A helical minibinder against a Bacillales L,D-transpeptidase domain protein

The surface covered by this binder is made mostly of loops, with a short stretch of strand, and it mixes tyrosines with basic and acidic side chains. It belongs to an L,D-TPase catalytic domain-containing protein from Bacillales. The structures and outcomes that follow are all computed predictions, and none has been checked by experiment.

Target sequence: MFALLLIFLLPSGAHAASGQKLDSKYTRYAQFIVIDKSSNKLMYYEKGKLIKSFSVATGKKPSYTPEGLFKIHEKVKNRPYYKERIKGGDPRNPLGARWLGINVKINGKASYAYAIHGTNNPGSIGKYVSAGCIRMHNKDVIWLYDRVKMSTPVLIQK

Starting binder, 72 residues: QSRLSDEEFARRAFRDLARQFGRRQFRRALRDFLRDGRDSAFYNRLKRFAADDFGLSARDFEEVFRYALRQA

Here is the predicted structure of the unmutated complex.
């Protein structure tokens, strides 16, 4: 009669046991990221095992956040927001603490406009509000950044 | 203060823009601009890249590009 006690040991903010099984063709990768737009979740896998799941914000319209298999091609701590000349690390910086650029291709050319990044607006997490990037809580993107290597695959799906 | 100074902005944005566009292609844009001015096709290609992929306003791009010309 103590099976219920083990349930209380799971973190309330993470559902490690309930995550969608990674397609077997991707389980060979040391690290793999799935972004599910329909649920606004990011799932992080190591060798096919779900390690952690996070809430994210994605594009205001479905087409704003492209679907496909991409990879991490840039990692930046405290990226400046050049559009508004805001210093990296500043509380007003909408990019937050970390930037994980993904290699979305537009007309055969890599775009530097897409990333998984933090936020200065935590109330936006879980919503369809971005111009196309994937937003995370700063604590969550720091956790991910510290583990994720360059070229880690990122699957963005419906 | 949360804003980059004008000098810090120009220096950092120049470095990153040149790297992302491609340093040889950036140098070509500078050379072609010095020859043909704002009608240069390659200058306007860089300007469009800066806006679409790097997120600079036209005014900010002009500032970065002017800084880059002073470094050449």
């Amino acid at each position: 009669m103590f099976a219920l006690l083990l349930i209380f040991l799971l973190p309330s903010g993470a559902h490690a046991a309930s995550g969608q099984k990674l397609d077997s063709k991707y389980t060979r990768y040391a690290q793999f990221i799935v972004i599910d737009k329909s649920s606004n979740k990011l799932m992080y896998y190591e060798k096919g095992k779900l390690i952690k799941s996070f809430s994210v914000a994605t594009g205001k319209k479905p087409s704003y956040t492209p679907e496909g298999l991409f990879k991490i091609h840039e990692k930046v701590k405290n990226r400046p927001y050049y559009k508004e000349r805001i210093k990296g690390g500043d509380p007003r910086n909408p990019l937050g603490a970390r930037w994980l650029g993904i290699n979305v291709k537009i007309n055969g050319k890599a775009s530097y406009a897409y990333a998984i990044h933090g936020t200065n607006n935590p109330g936006s997490i879980g919503k369809y509000v971005s111009a196309g990037c994937i937003r995370m809580h700063n604590k969550d993107v720091i956790w991910l950044y510290d583990r994720v290597k360059m070229s880690t695959p990122v699957l963005i799906q419906k | 203060q949360s804003r980059l100074s004008d000098e810090e902005f120009a220096r950092r944005a120049f470095r990153d823009l040149a790297r992302q566009f491609g340093r040889r292609q950036f140098r070509r844009a500078l050379r072609d601009f010095l020859r043909d001015g704002r009608d240069s096709a390659f200058y306007n290609r860089l300007k469009r890249f800066a806006a679409d992929d790097f997120g600079l306003s036209a005014r900010d791009f002009e500032e970065v590009f002017r800084y880059a010309l002073r470094q050449a």

The binder's N-terminal loop runs alongside target R85 to D90, its first and third helices face target Y82 and Y112, and its fourth helix approaches target R85. Every substitution is made in the binder. Each variant is built on and compared with the baseline, the best design up to that point.

1. R3Q leaves the binder about as likely to bind, by the model. R3, in the N-terminal loop, holds its positive charge close to that of target R85. Glutamine removes this apparent repulsion but only grazes the target's E84 to K87 stretch and R92. The charge pairing evidently costs little, and the baseline keeps R3.

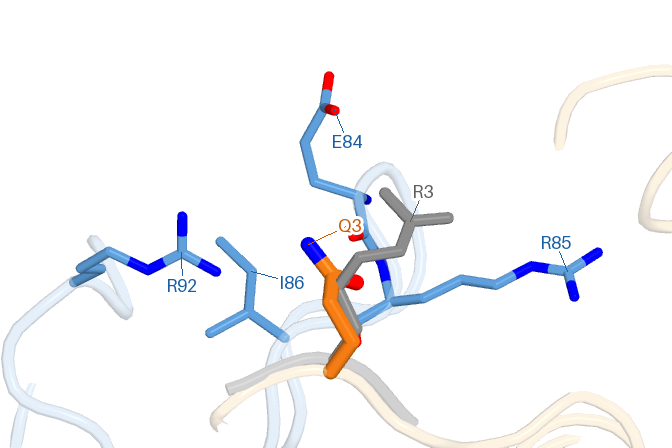
R3Q near target E84, R85, I86 and R92, with the old side chain in gray, the new one in orange and target residues in blue. Throughout, dashed lines are the polar contacts of just the one model drawn; some don't hold up in repeat predictions, and the text doesn't count them.

2. With Q20F, the design is expected to be a weaker binder. Q20, on the first helix, rests against target Y112. Phenylalanine might seem a natural partner for that ring, yet the variant cannot be placed reliably on the target. A rigid, nonpolar group may fit poorly at a spot bordered by the target's charged E74 and R79. The substitution is dropped.

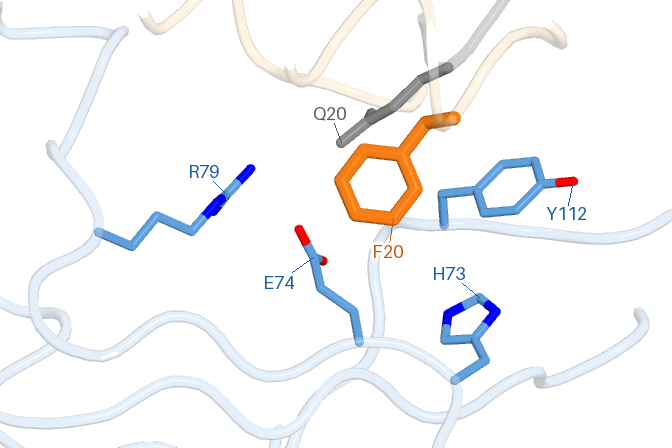
Q20F with target H73, E74, R79 and Y112.

3. Q20S is expected to bind about as well as the baseline. Serine trades the contact with target Y112 for a hydrogen bond to target E74, while binder D53 settles against Y112 and binder L56 against target Y82. These changes seem to balance, suggesting that the position accepts a small polar group. Q20 stays.

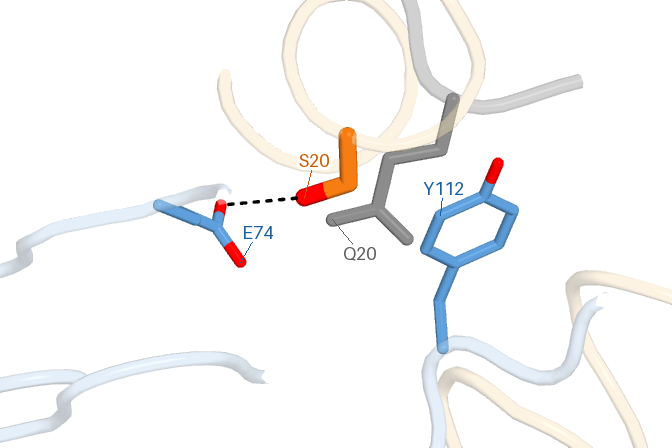
Q20S with target E74 and Y112.

4. D53G gives what is expected to be a stronger binder. The aspartate, on the third helix, only skims target S111 to A113. With the side chain gone, the backbone at 53 hydrogen-bonds to target R79. Binder D52 also gains a bond to the backbone of target Y112 and binder L56 meets target Y82, although Q20 loses touch with Y112. Glycine probably lets the helix sit closer to the target. This variant becomes the baseline.

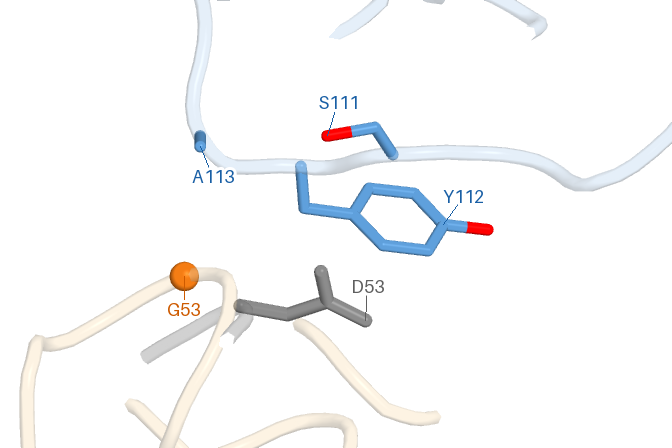
D53G with target S111, Y112 and A113.

5. The D52R variant is more likely to bind, by the model. D52, also on the third helix, hydrogen-bonds to target S111 and the backbone of Y112, whereas arginine merely brushes A113. Binder Q20 returns to Y112, but G53 loses its bond to target R79 and binder R45 comes near the like charge of target K109. These contacts do not readily explain the gain, though they indicate that the aspartate's bonds are dispensable. R52 is carried forward.

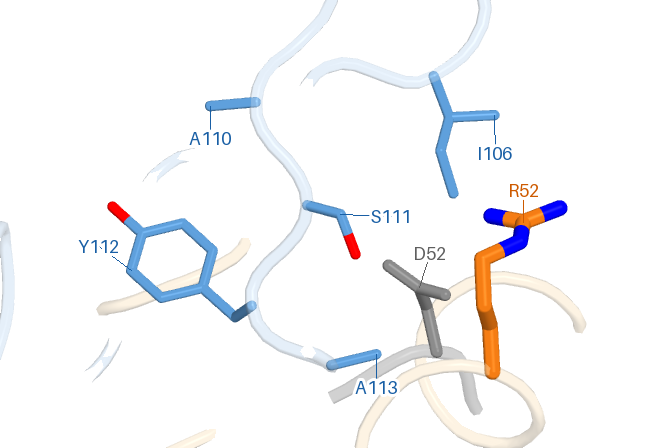
D52R with target I106, A110, S111, Y112 and A113.

6. F9H/L56V is expected to be a much weaker binder. In the baseline, F9 on the first helix lies against target Y82 and R85, and L56, in the loop after the third helix, also touches Y82. Histidine is more polar and valine shorter, so both could loosen the nonpolar cover around that tyrosine. The model finds no dependable binding arrangement, and the two effects cannot be separated. Neither substitution is kept.

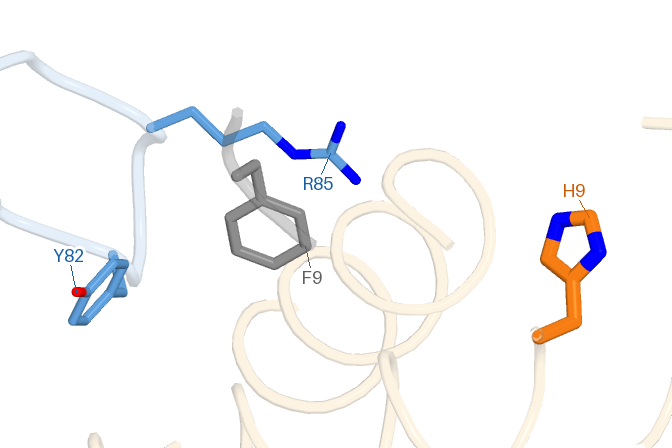
F9H beside target Y82 and R85, with the variant laid onto the earlier design's pose.

7. A10Y makes the design far less likely to bind, by the model. A10, on the first helix, has no lasting contact with the target, yet tyrosine here leaves the position of the whole binder uncertain. No lost contact accounts for this. The large ring may disturb the binder's own packing or crowd the region near target R85. Alanine is retained.

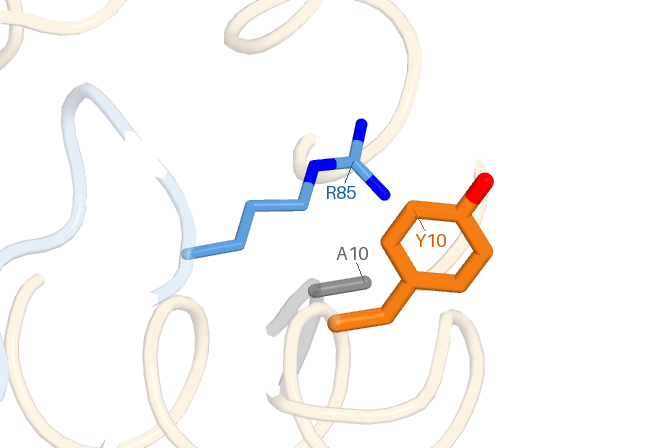
A10Y with target R85.

8. For E63M, the expectation is a much weaker binder. E63, on the fourth helix, forms a salt bridge with target R85. Methionine still lies against the arginine but cannot answer its charge. Elsewhere, binder Q20 shifts from target Y112 to E74, and the like-charge approaches of binder R3 and R45 disappear without rescuing the design. R85 appears to need an acidic partner here, so E63 stays.

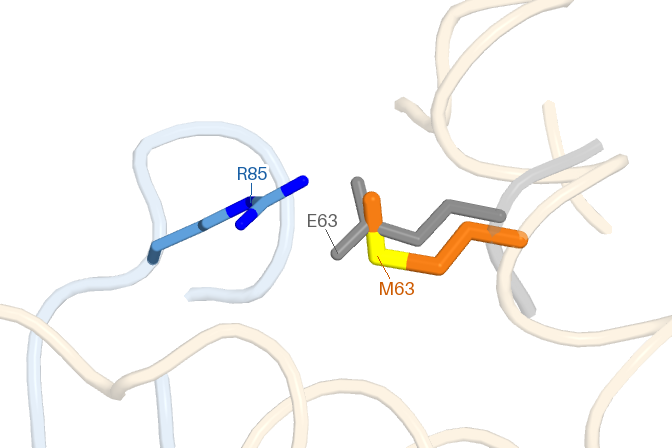
E63M with target R85.

9. R45H/F49L, a pair of substitutions on the third helix, is less likely to bind, by the model. Histidine ends the proximity of R45 to target K109 and makes no regular contact of its own. Leucine touches target Y112 as phenylalanine does, and binder G53 regains its bond to target R79. On contacts alone the variant looks favorable. Leucine may be a poorer partner for the tyrosine ring, but either substitution could be responsible, and both are discarded.

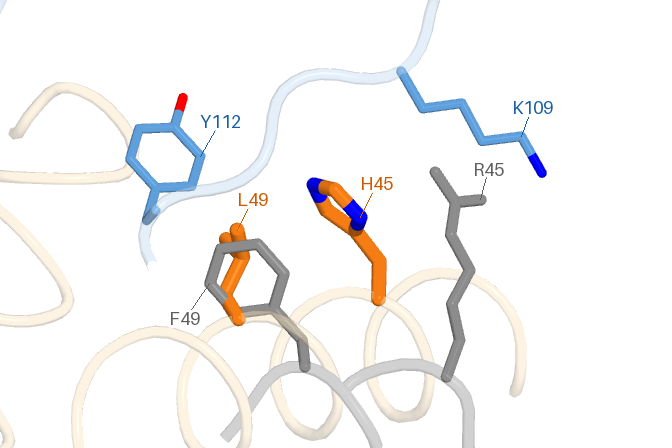
R45H/F49L with target K109 and Y112.

10. A13L is expected to yield a far weaker binder. A13, on the first helix, sits directly against target Y82, and with leucine the model no longer settles on a bound position. The likely reason is steric: a methyl group leaves room for the tyrosine, whereas a larger branched group would push it away. The baseline is unchanged.

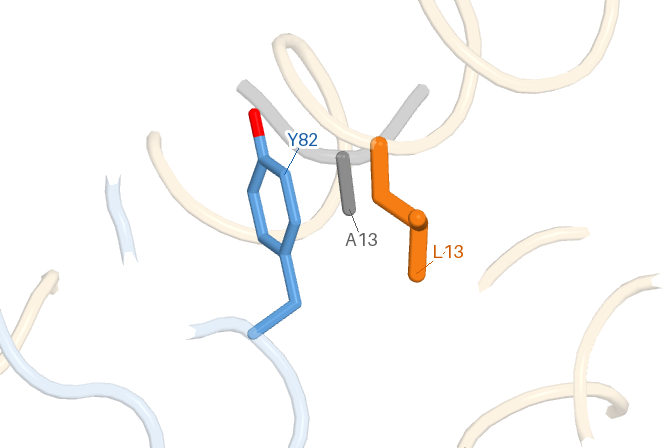
A13L with target Y82.

11. R12Y lowers the likelihood of binding, by the model. Both residues, at this first-helix position, lie against target Y82 and share a backbone hydrogen bond with it. The differences are elsewhere: binder F54 loses contact with target R79, and binder R3 moves away from target R85. The ring may shift the binder slightly, although the local contacts give no clear cause. Tyrosine is not adopted.

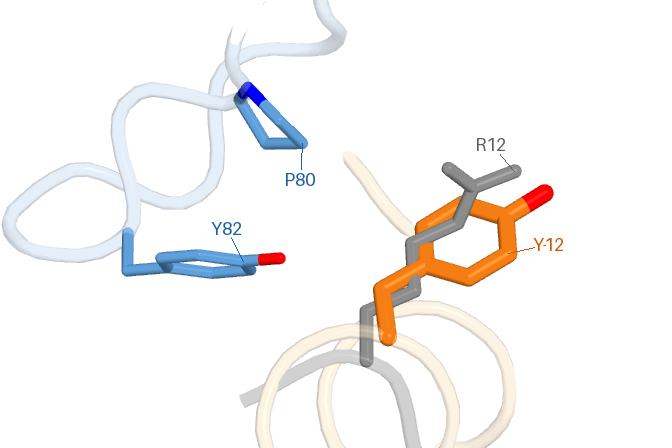
R12Y with target P80 and Y82.

12. The D6E variant is expected to be a much weaker binder. D6, at the start of the first helix, makes a salt bridge to target R85, which glutamate hardly reaches despite having the same charge. Binder R3 also moves from R85 toward target R92. The extra methylene probably carries the carboxylate out of position, so length seems to matter along with charge. D6 is kept.

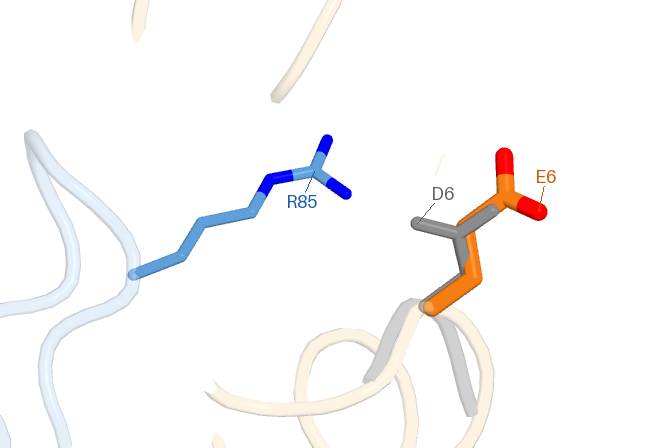
D6E with target R85.

13. Q20E/L56F is far less likely to bind, by the model, and no trustworthy complex emerges. In the baseline, Q20 hydrogen-bonds to target E74 and touches Y112, while L56 leans on target Y82. Glutamate would replace a hydrogen-bond donor with a negative charge facing E74, and phenylalanine could crowd Y82. Either might explain the loss, and neither is carried forward.

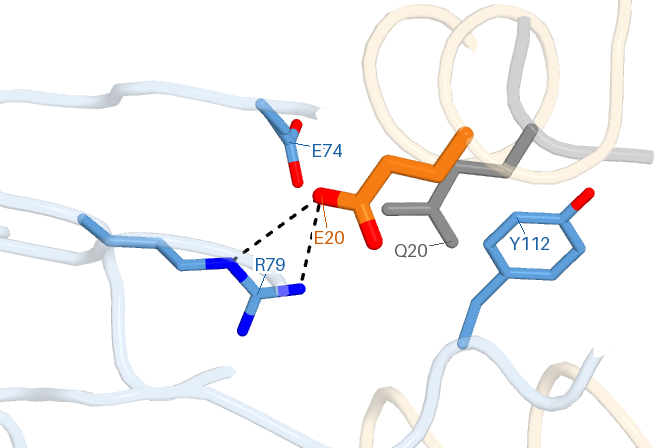
Q20E with target E74, R79 and Y112.

14. With R12L, the design is expected to be a stronger binder. Leucine preserves both the packing and the backbone hydrogen bond that arginine has with target Y82, so the contacts alone do not explain the gain. Loss of the positive charge is not a sufficient reason either, since tyrosine in variant 11 removes it too. A compact aliphatic group may simply fit best beside target P80 and Y82. L12 joins the baseline.

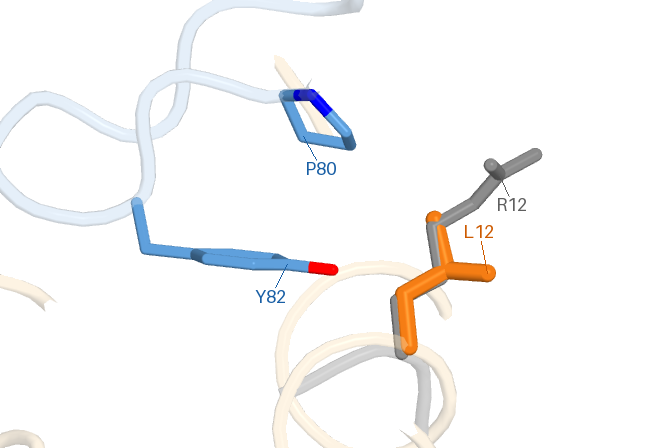
R12L with target P80 and Y82.

15. D60E leaves the design much less likely to bind, by the model. D60, on the fourth helix, is another salt-bridge partner of target R85, but glutamate only grazes Y82, K83 and R85. The disturbance spreads: binder L12 loses its packing with Y82, F54 leaves target R79, and Q20 moves from target Y112 to E74. As at position 6, the longer acid seems to spoil a precise geometry. Aspartate remains.

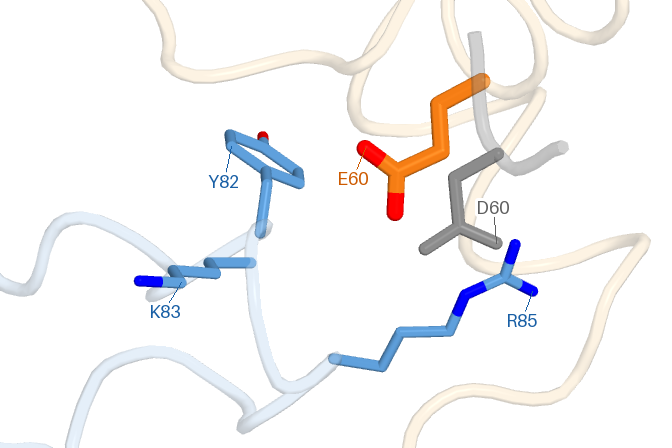
D60E with target Y82, K83 and R85.

16. G53D, which restores the starting residue alongside R52 and L12, is expected to be a far weaker binder. Glycine here only lightly touches target R79, Y112 and A113. Aspartate gains a hydrogen bond to target S111, but neighboring binder F54 loses its packing against R79 and its backbone pairing with target K83. The value of glycine appears to lie in letting that neighbor seat properly, and it is retained.

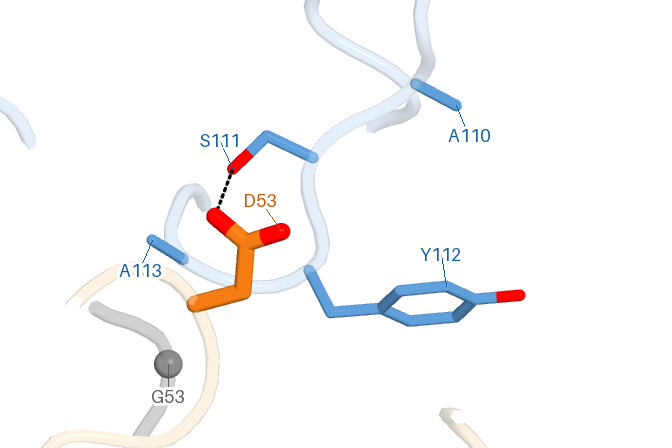
G53D with target A110, S111, Y112 and A113.

17. S5T/F21Y is more likely to bind, by the model. Neither position 5, in the N-terminal loop, nor position 21, on the first helix, contacts the target consistently before or after. The only gain is a backbone hydrogen bond between binder Q20 and target Y112. The effect is presumably indirect, perhaps a small adjustment of the first helix, and cannot be assigned to either substitution alone. Both enter the baseline.

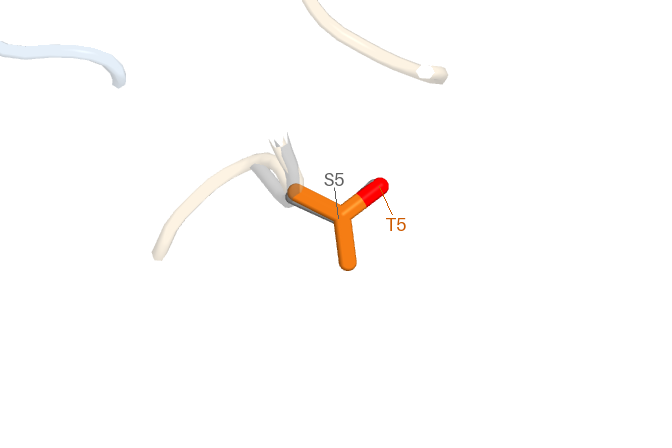
S5T, with no target residue close enough to be drawn.

18. G53D, now made in the presence of T5 and Y21, is expected to be a much weaker binder. The backbone bond from G53 to target R79 gives way to glancing contact with S111 to A113. Binder F54 again loses its hold on R79 and K83, and Q20 loses its backbone bond to Y112. The repeated pattern supports the inference that this side chain obstructs close approach. G53 stays.

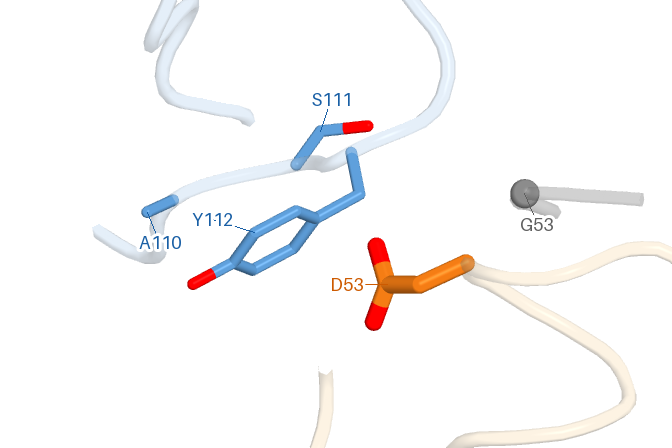
G53D with target A110, S111 and Y112.

The best design overall is variant 17, which differs from the start by S5T/R12L/F21Y/D52R/D53G. It is expected to be a much stronger binder than the starting design, and its interface is predicted with confidence.

Final binder: QSRLTDEEFARLAFRDLARQYGRRQFRRALRDFLRDGRDSAFYNRLKRFAARGFGLSARDFEEVFRYALRQA

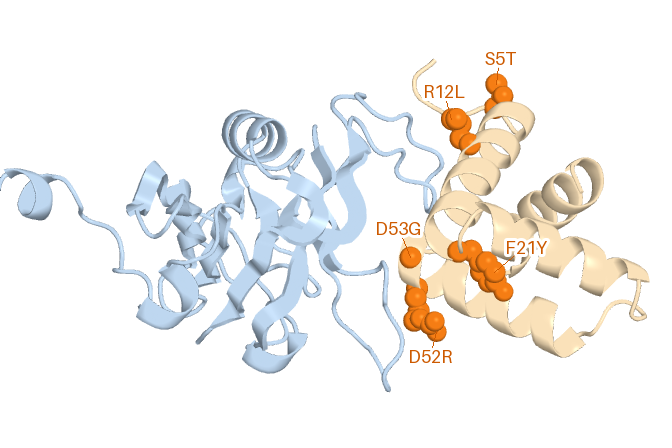
The whole final complex, with the target in pale blue, the binder in pale orange and the side chains that differ from the start as orange spheres.

The predictions favor a binder organized around target Y82 and R85. Y82 is enclosed by binder L4, F9, L12, A13, F54 and L56, with a hydrogen bond from D16. Position 13 does better with alanine than leucine, and position 12 with leucine than arginine or tyrosine. F9 and L56 are worth keeping, although they are altered only in paired substitutions. R85 calls for acids of the proper length, with aspartate favored at 6 and 60 and glutamate at 63.

Backbone contacts complete the fit: binder S2 and L4 pair with target K87 and R85, F54 pairs with K83, and glycine at 53 allows a close approach to R79. Toward the edge, binder R19 forms a salt bridge with target E74, F49 lies against Y112, and a neutral polar residue at 20 serves E74 and Y112. Arginine is favored over aspartate at 52 for reasons that remain unclear.

The predictions argue against added bulk at 10 and 13, phenylalanine at 20, aspartate at 53, and lengthening the aspartates or neutralizing the glutamate around R85. Relieving like-charge approaches at the rim brings no evident benefit in these variants, and an extra hydrogen bond is a poor trade when it comes with the loss of close packing nearby.